User: The target is a four helix bundle protein from Bacteroidota, possibly one domain of a larger protein. The site takes in its N-terminal stretch, neighbouring helix faces and a connecting loop.

Target sequence: MYTTSLLQRTFQFAVAVAKAMQLLQHDIINKVFIHQLVKASSSVGANYRATQRAKSTNDFLNKLKIVEEEADKCIFFLDLIQELNPAHASLLQPLKQEATEILKMIVTAINKIRQQKK

Starting minibinder: DESLLEELREKFKRALKEKEPYKAFRGLNQTQEELAEAAKDPENKGFKEAFSEVDAAHYAVFFAD

The two are predicted to dock like this:
């Protein structure tokens, strides 16, 4: 039985990204993209957590839009890093799958809430 | 503890009645987190099932097409 909420899931995604990036070669080029990915994945978790303190539905939507943008960045930088580090594809593909699932959930939530606002 | 389980089921019902989406979302999340914490003790029966019910409702309201 699964007992992990999306709040915990987004936190664990940021942890998993950080751990995976520690396993890559940190040459000059990789460091640039690793920095961007770690920043974006941390922002996914932090901004999703911040939705819990939203003061209005508009504030809530704005925070979800930030999560959407940062999740999309995660997918882009994961693709870049995999392209430059193809030997690590098995490490990176599960992270891309999780980022893609998070993105889909967030987009759906935004659309539903916009419809409920009328 | 059955009294905690009933309290959390009532919290779930209150969250579903919220008219403002962000309050419903927050209430469902808080209820999920409390159920998950209680479910860590294997002697606490019914908390995993309640978590699954809340999670399914949260998914249906906010995350399903």

How are mutations to the binder judged?

Model: Each variant is compared with the running best, initially the starting design. Every effect comes from comparing predicted interfaces, so structures and outcomes alike are computed, not measured.

User: In the first round, is the Gln32Leu variant going to bind the target worse?

Model: No, about equally in the prediction. Gln32, in the binder's second helix, rests against target Ser5, while leucine finds no lasting partner. That contact seems to matter little, and the starting design stays.

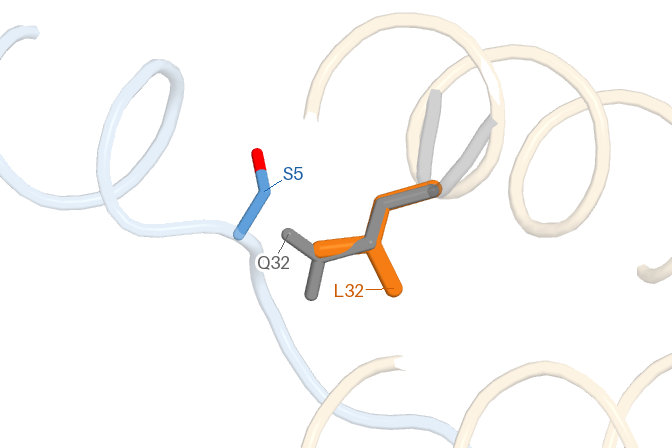
Gln32Leu beside target Ser5, with the old side chain gray, the new one orange and target residues blue. Each close-up shows one of several predicted models, with close polar atoms joined by dashes; only those that persist from model to model count as bonds in the text.

User: Where does Glu33Pro belong: stronger binder, weaker binder, or no change?

Model: Weaker binder, as predicted. Glu33 hydrogen-bonds to target Ser5 and lies against Leu7, whereas the proline variant cannot be placed reliably. Proline lacks a backbone amide hydrogen and probably disturbs the second helix.

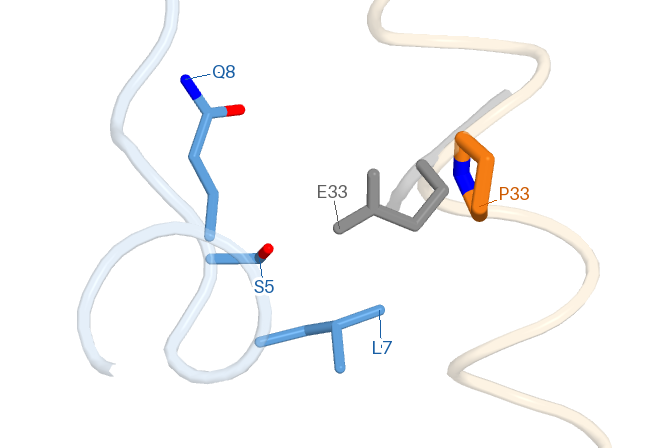
Glu33Pro with target Ser5, Leu7 and Gln8.

User: Weaker or stronger: the binder with Phe63Val?

Model: Weaker, the prediction says. From the binder's third helix, Phe63 nestles against target Leu6, Met105 and Ala109. With valine, no convincing arrangement emerges, plausibly because it is too short to fill this hydrophobic patch.

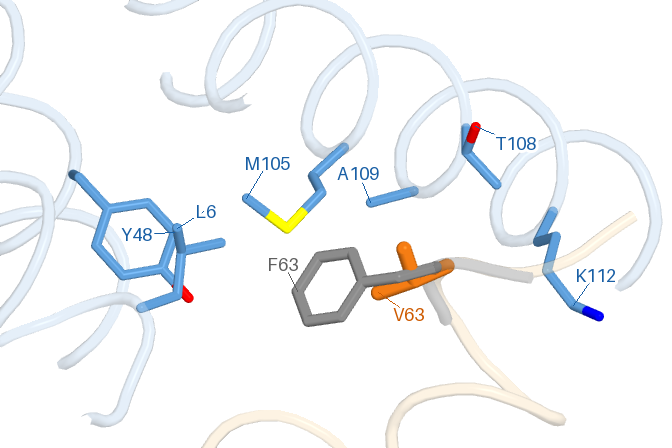
Phe63Val among target residues including Leu6, Met105 and Ala109.

User: Is binding better after Asp55Asn, or not?

Model: Better, yes, as modelled, and this becomes the running best. Asp55, in the third helix, has no stable contact, but asparagine hydrogen-bonds to the backbone of target Tyr2 and Thr4. A neutral side chain probably sits more comfortably near backbone carbonyls than a negative one. Binder Tyr59 also gains a bond to the Thr4 backbone and Phe63 reaches target Tyr48, while Glu33 loses its bond to Ser5.

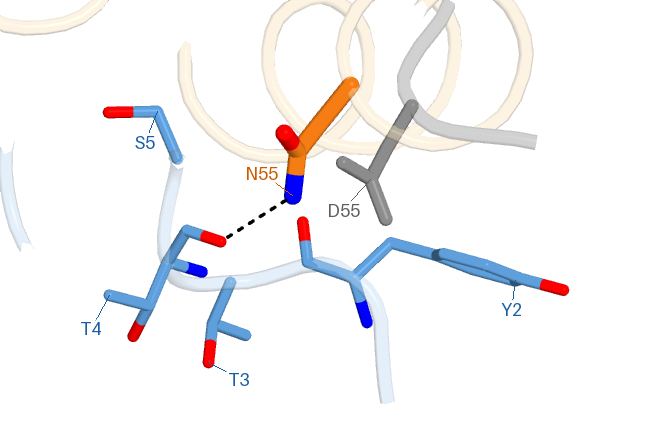
Asp55Asn with target Tyr2, Thr3, Thr4 and Ser5.

User: Does the Glu20Tyr variant bind more tightly than the running best?

Model: No; predicted binding is far weaker. Glu20 sits in a binder loop and only grazes target Thr57, yet the tyrosine variant has no dependable placement. So slight a contact does not explain the loss.

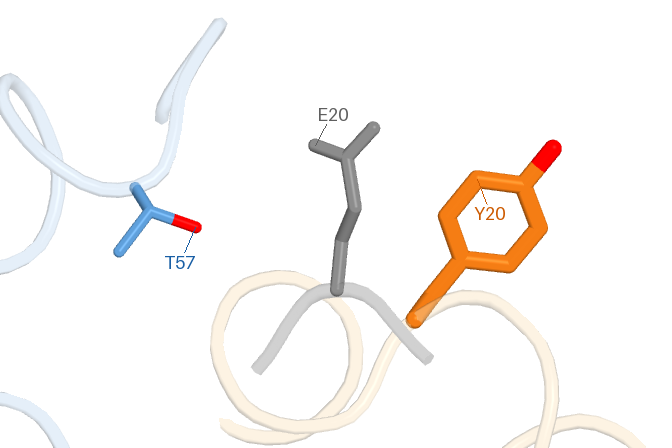
Glu20Tyr near target Thr57, with the variant laid onto the earlier design's pose.

User: Is Tyr22His going to make binding worse?

Model: No, it is expected to be about equal. Tyr22, in the second helix, lies across target Ala54, Lys55, Ser56, Thr57 and Phe60, and hydrogen-bonds to the Lys55 backbone. Histidine keeps most of that packing and bonds to the Thr57 backbone instead, with contacts gained and lost elsewhere. Another flat ring apparently serves, but tyrosine stays.

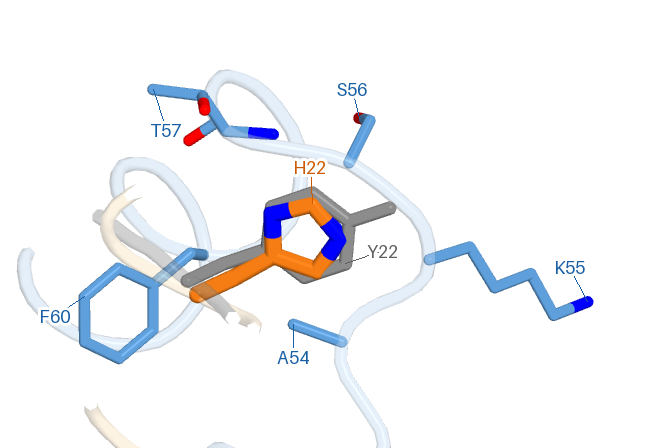
Tyr22His against target Ala54 through Thr57 and Phe60.

User: How would you sort Gln32Asn: stronger, weaker, or no change?

Model: No change in predicted binding. Both amides merely brush target Ser5. Hydrogen bonds appear from binder Asn29 to target Gln52 and from binder Tyr59 to the target's Leu6 backbone, without evident benefit, so Gln32 remains.

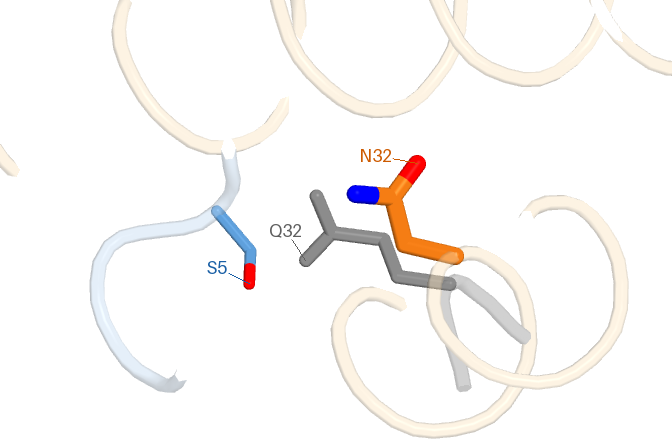
Gln32Asn beside target Ser5.

User: Weaker or stronger with Phe62Leu?

Model: Neither, by the prediction. This third-helix position keeps its backbone hydrogen bond to the backbone of target Ala109, while the side chain trades target Ile113 for Phe60. One hydrophobic contact seems to replace another, and the running best is unchanged.

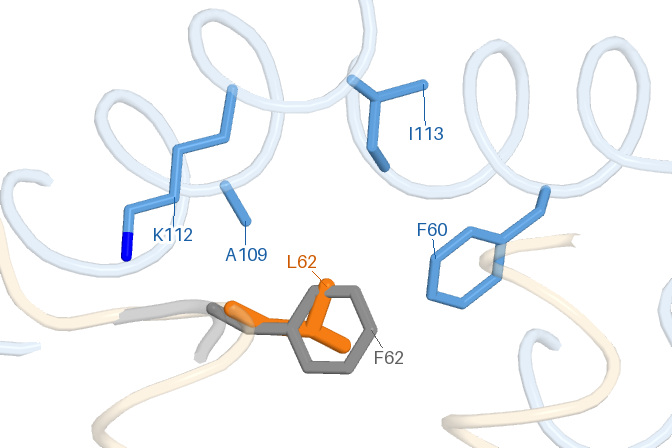
Phe62Leu with target Phe60, Ala109, Lys112 and Ile113.

User: Does Tyr59Arg improve binding, or not?

Model: It does not; computed binding is worse. Tyr59, in the third helix, bonds to the backbone of target Thr4 and leans on Met105. Arginine loses these contacts and brings a positive charge near target Arg9, so repulsion may add to the cost.

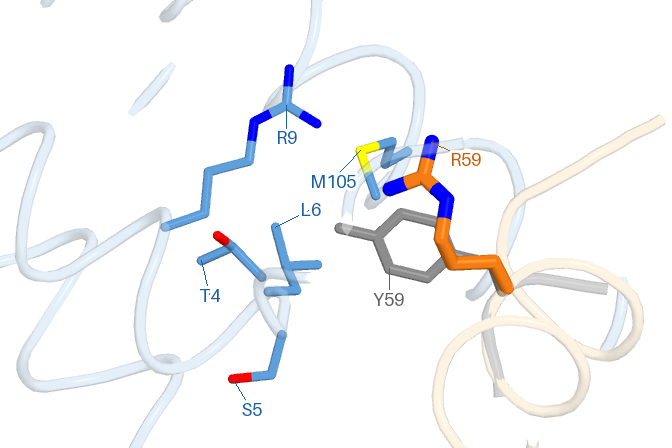
Tyr59Arg near target residues including Thr4, Arg9 and Met105.

User: Does Asn55Val bind more tightly than the running best?

Model: No, modelled binding is essentially unchanged, and Asn55 stays. Valine gives up the bonds to the backbone of target Tyr2 and Thr4 and presses against Tyr2 instead, while binder Phe63 leaves target Tyr48. Packing may compensate, or the earlier gain here may owe more to removing aspartate's charge than to adding hydrogen bonds.

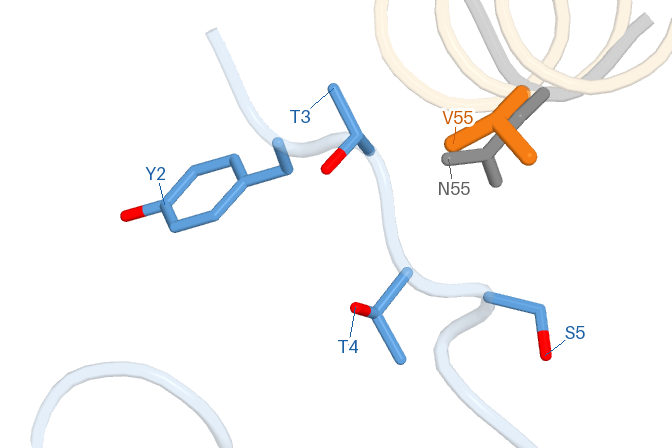
Asn55Val with target Tyr2, Thr3, Thr4 and Ser5.

User: Is the Arg26Gln variant going to bind worse?

Model: No, it is predicted to bind better, and Gln26 joins Asn55 in the running best. Arg26, in the second helix, touches target Gln52 and bonds to the Ala54 backbone. Glutamine keeps these contacts and adds bonds to the backbone of target Thr51 and Gln52. Its shorter amide, both donor and acceptor, seems well matched to this helix end. Binder Asn29 also bonds to Gln52, though some packing is lost elsewhere.

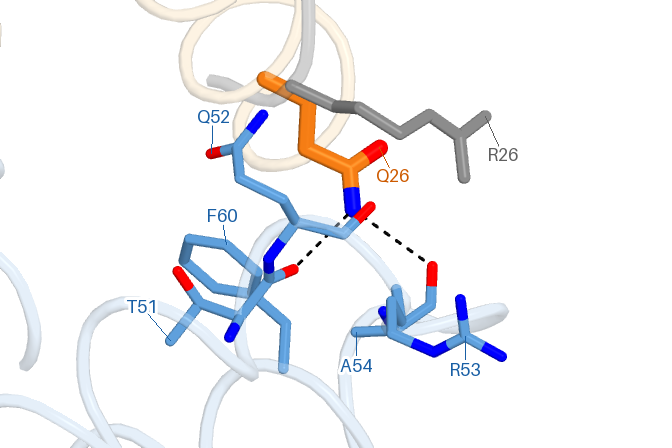
Arg26Gln with target Thr51 through Ala54 and Phe60.

User: Which bin for Glu20Asp: stronger, weaker, or no change?

Model: Weaker, by a large predicted margin. Either acid only skims target Thr57. Elsewhere, binder Tyr22 shifts its hydrogen bond from target Lys55 to Ala54, the Gln26 backbone loses its bond to target Gln52, and Pro21 replaces Phe62 against target Ile113. These rearrangements do not clearly account for so large a drop.

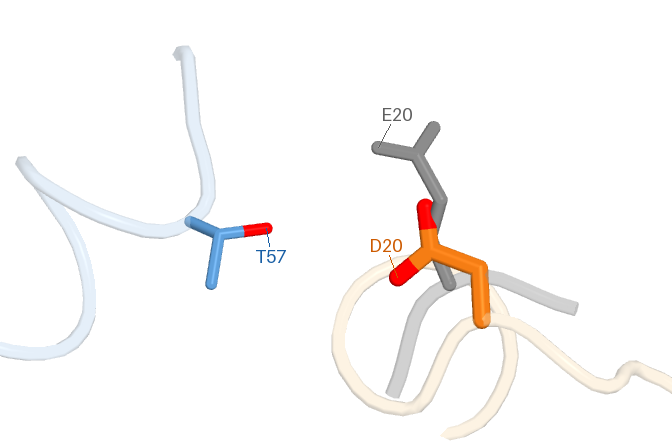
Glu20Asp near target Thr57.

User: Weaker or stronger: the binder with Tyr22Ala?

Model: Far weaker, as modelled. Alanine still touches target Phe60 but loses the packing against Lys55, Ser56 and Thr57, along with the bond to the Lys55 backbone. A methyl group apparently cannot cover the surface that a ring does.

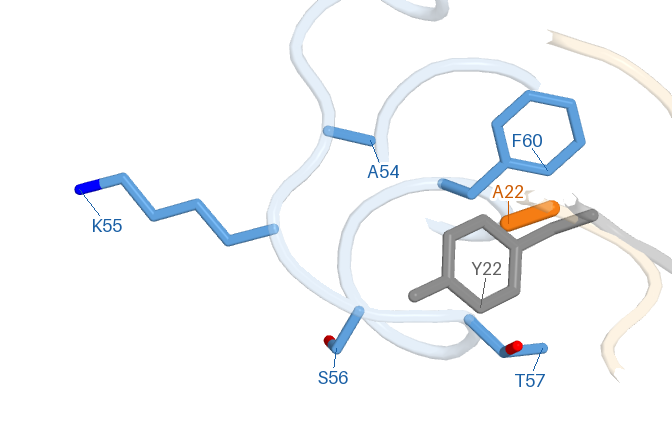
Tyr22Ala against target Ala54 through Thr57 and Phe60.

User: Is binding better after Glu20Pro, or not?

Model: Better, yes, in the prediction, so Pro20 is carried forward. Like glutamate, it hardly reaches target Thr57, but binder Tyr22 gains a bond to the backbone of target Ser56. Proline's restricted backbone may steady the loop leading into the second helix, though the contacts cannot establish that.

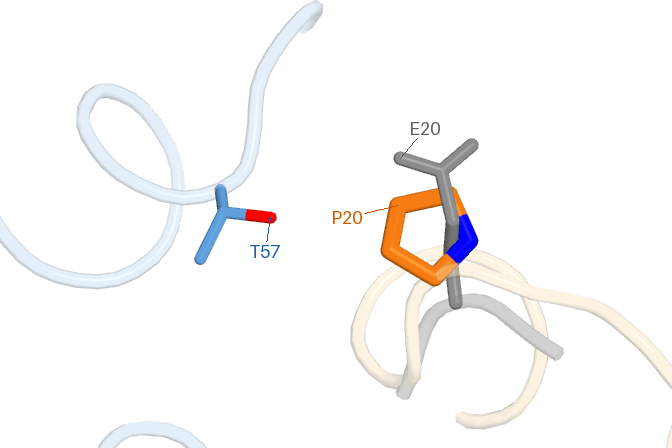
Glu20Pro near target Thr57.

User: Does Gln26Leu hold the target more tightly than the running best?

Model: No; binding is expected to be weaker. Leucine lies against target Gln52 and Phe60, but its side chain cannot make glutamine's hydrogen bonds to the backbone of Thr51, Gln52 and Ala54. Hydrophobic contact seems a poor substitute here.

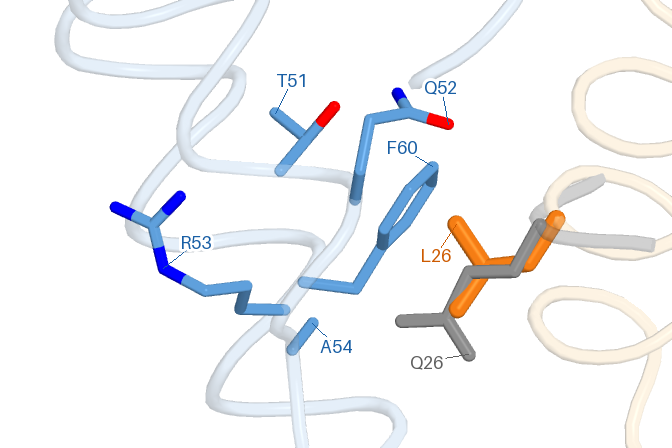
Gln26Leu with target Thr51 through Ala54 and Phe60.

User: Will the Tyr22Phe variant bind worse?

Model: No, about equally, as computed, and tyrosine is retained. Removing the hydroxyl costs the bonds to the backbone of target Lys55 and Ser56, yet the ring still covers those residues, Thr57 and Phe60. Together with the histidine and alanine rounds, this suggests that the ring matters more than its hydrogen bonds.

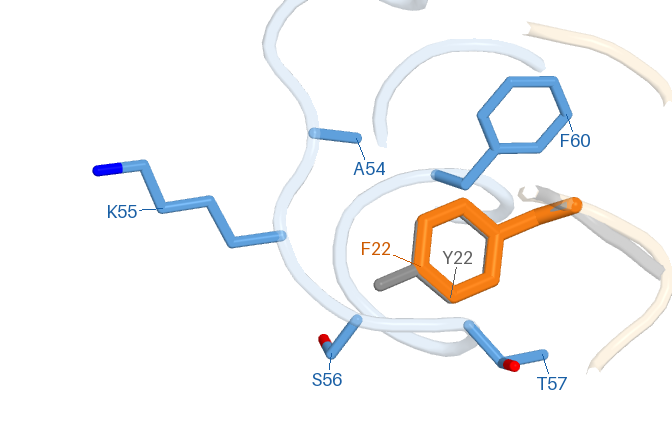
Tyr22Phe against target Ala54 through Thr57 and Phe60.

User: Sort Phe25Leu: stronger binder, weaker binder, or no change?

Model: A much weaker binder is predicted. Phe25, in the second helix, meets target Tyr48 and Phe60, while leucine reaches only Phe60. Binder Phe51 and Phe62 also lose packing, and new contacts, including a salt bridge from Glu33 to target Arg49, do not compensate. The larger ring probably helps seat the whole binder.

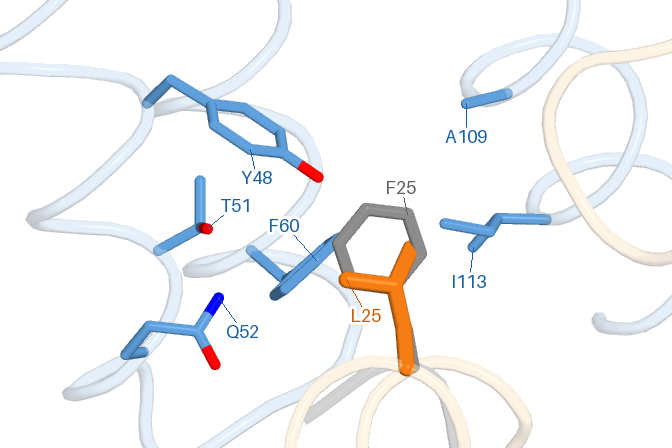
Phe25Leu among target residues including Tyr48 and Phe60.

User: Weaker or stronger with Ala64Thr?

Model: Neither, as modelled, so Ala64 stays. This residue in the binder's tail bonds to target Lys112 through its backbone, which threonine does too. Small shifts elsewhere, including loss of the bond from binder Asp65 to target Thr108, have little apparent net effect.

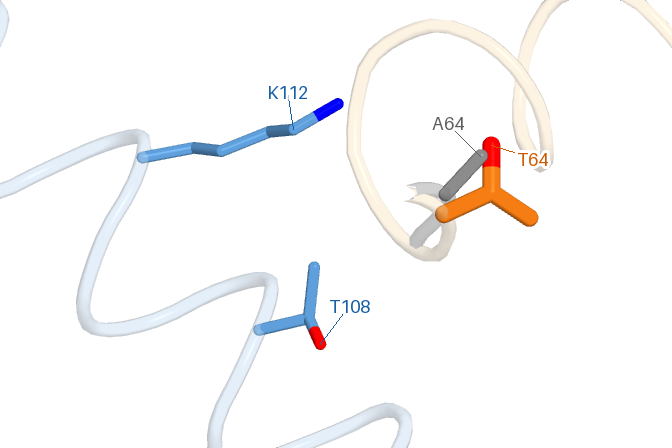
Ala64Thr with target Thr108 and Lys112.

User: Which design comes out best overall?

Model: The one carrying Glu20Pro/Arg26Gln/Asp55Asn. It is predicted to bind far better than the start, with a confidently modelled interface.

Its sequence: DESLLEELREKFKRALKEKPPYKAFQGLNQTQEELAEAAKDPENKGFKEAFSEVNAAHYAVFFAD

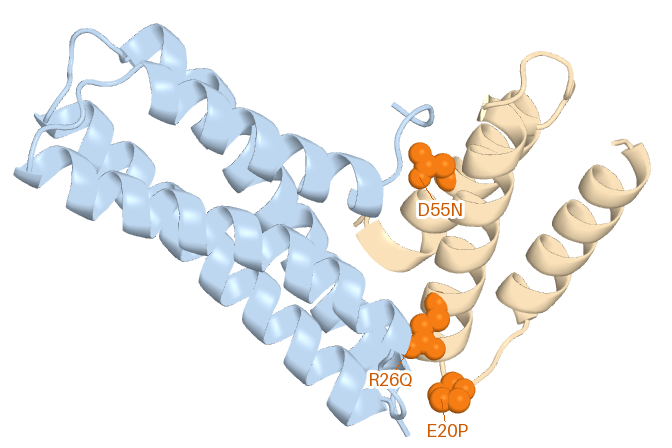
The whole final complex, with the target pale blue, the binder pale orange and the side chains from Glu20Pro/Arg26Gln/Asp55Asn as orange spheres.

User: What does this target want from a binder?

Model: The predictions favor an interface carried by rings. On the binder, that means tyrosine, phenylalanine or histidine at 22 over the target's Lys55 loop, Phe25 against target Tyr48 and Phe60, Tyr59 against target Met105, and Phe63 on the target's Leu6, Met105 and Ala109 patch.

Around these, they favor glutamine at binder position 26 to bond with exposed target backbone, a neutral residue such as asparagine or valine at 55, and proline in the loop at 20. Positions 32, 62 and 64 tolerate the substitutions tried.

They disfavor smaller aliphatic side chains at 22, 25 and 63, leucine at 26, aspartate at 55, arginine at 59 near target Arg9, and proline within the helix at 33. Tyrosine and aspartate at 20 also fare very poorly, even though that position scarcely meets the target.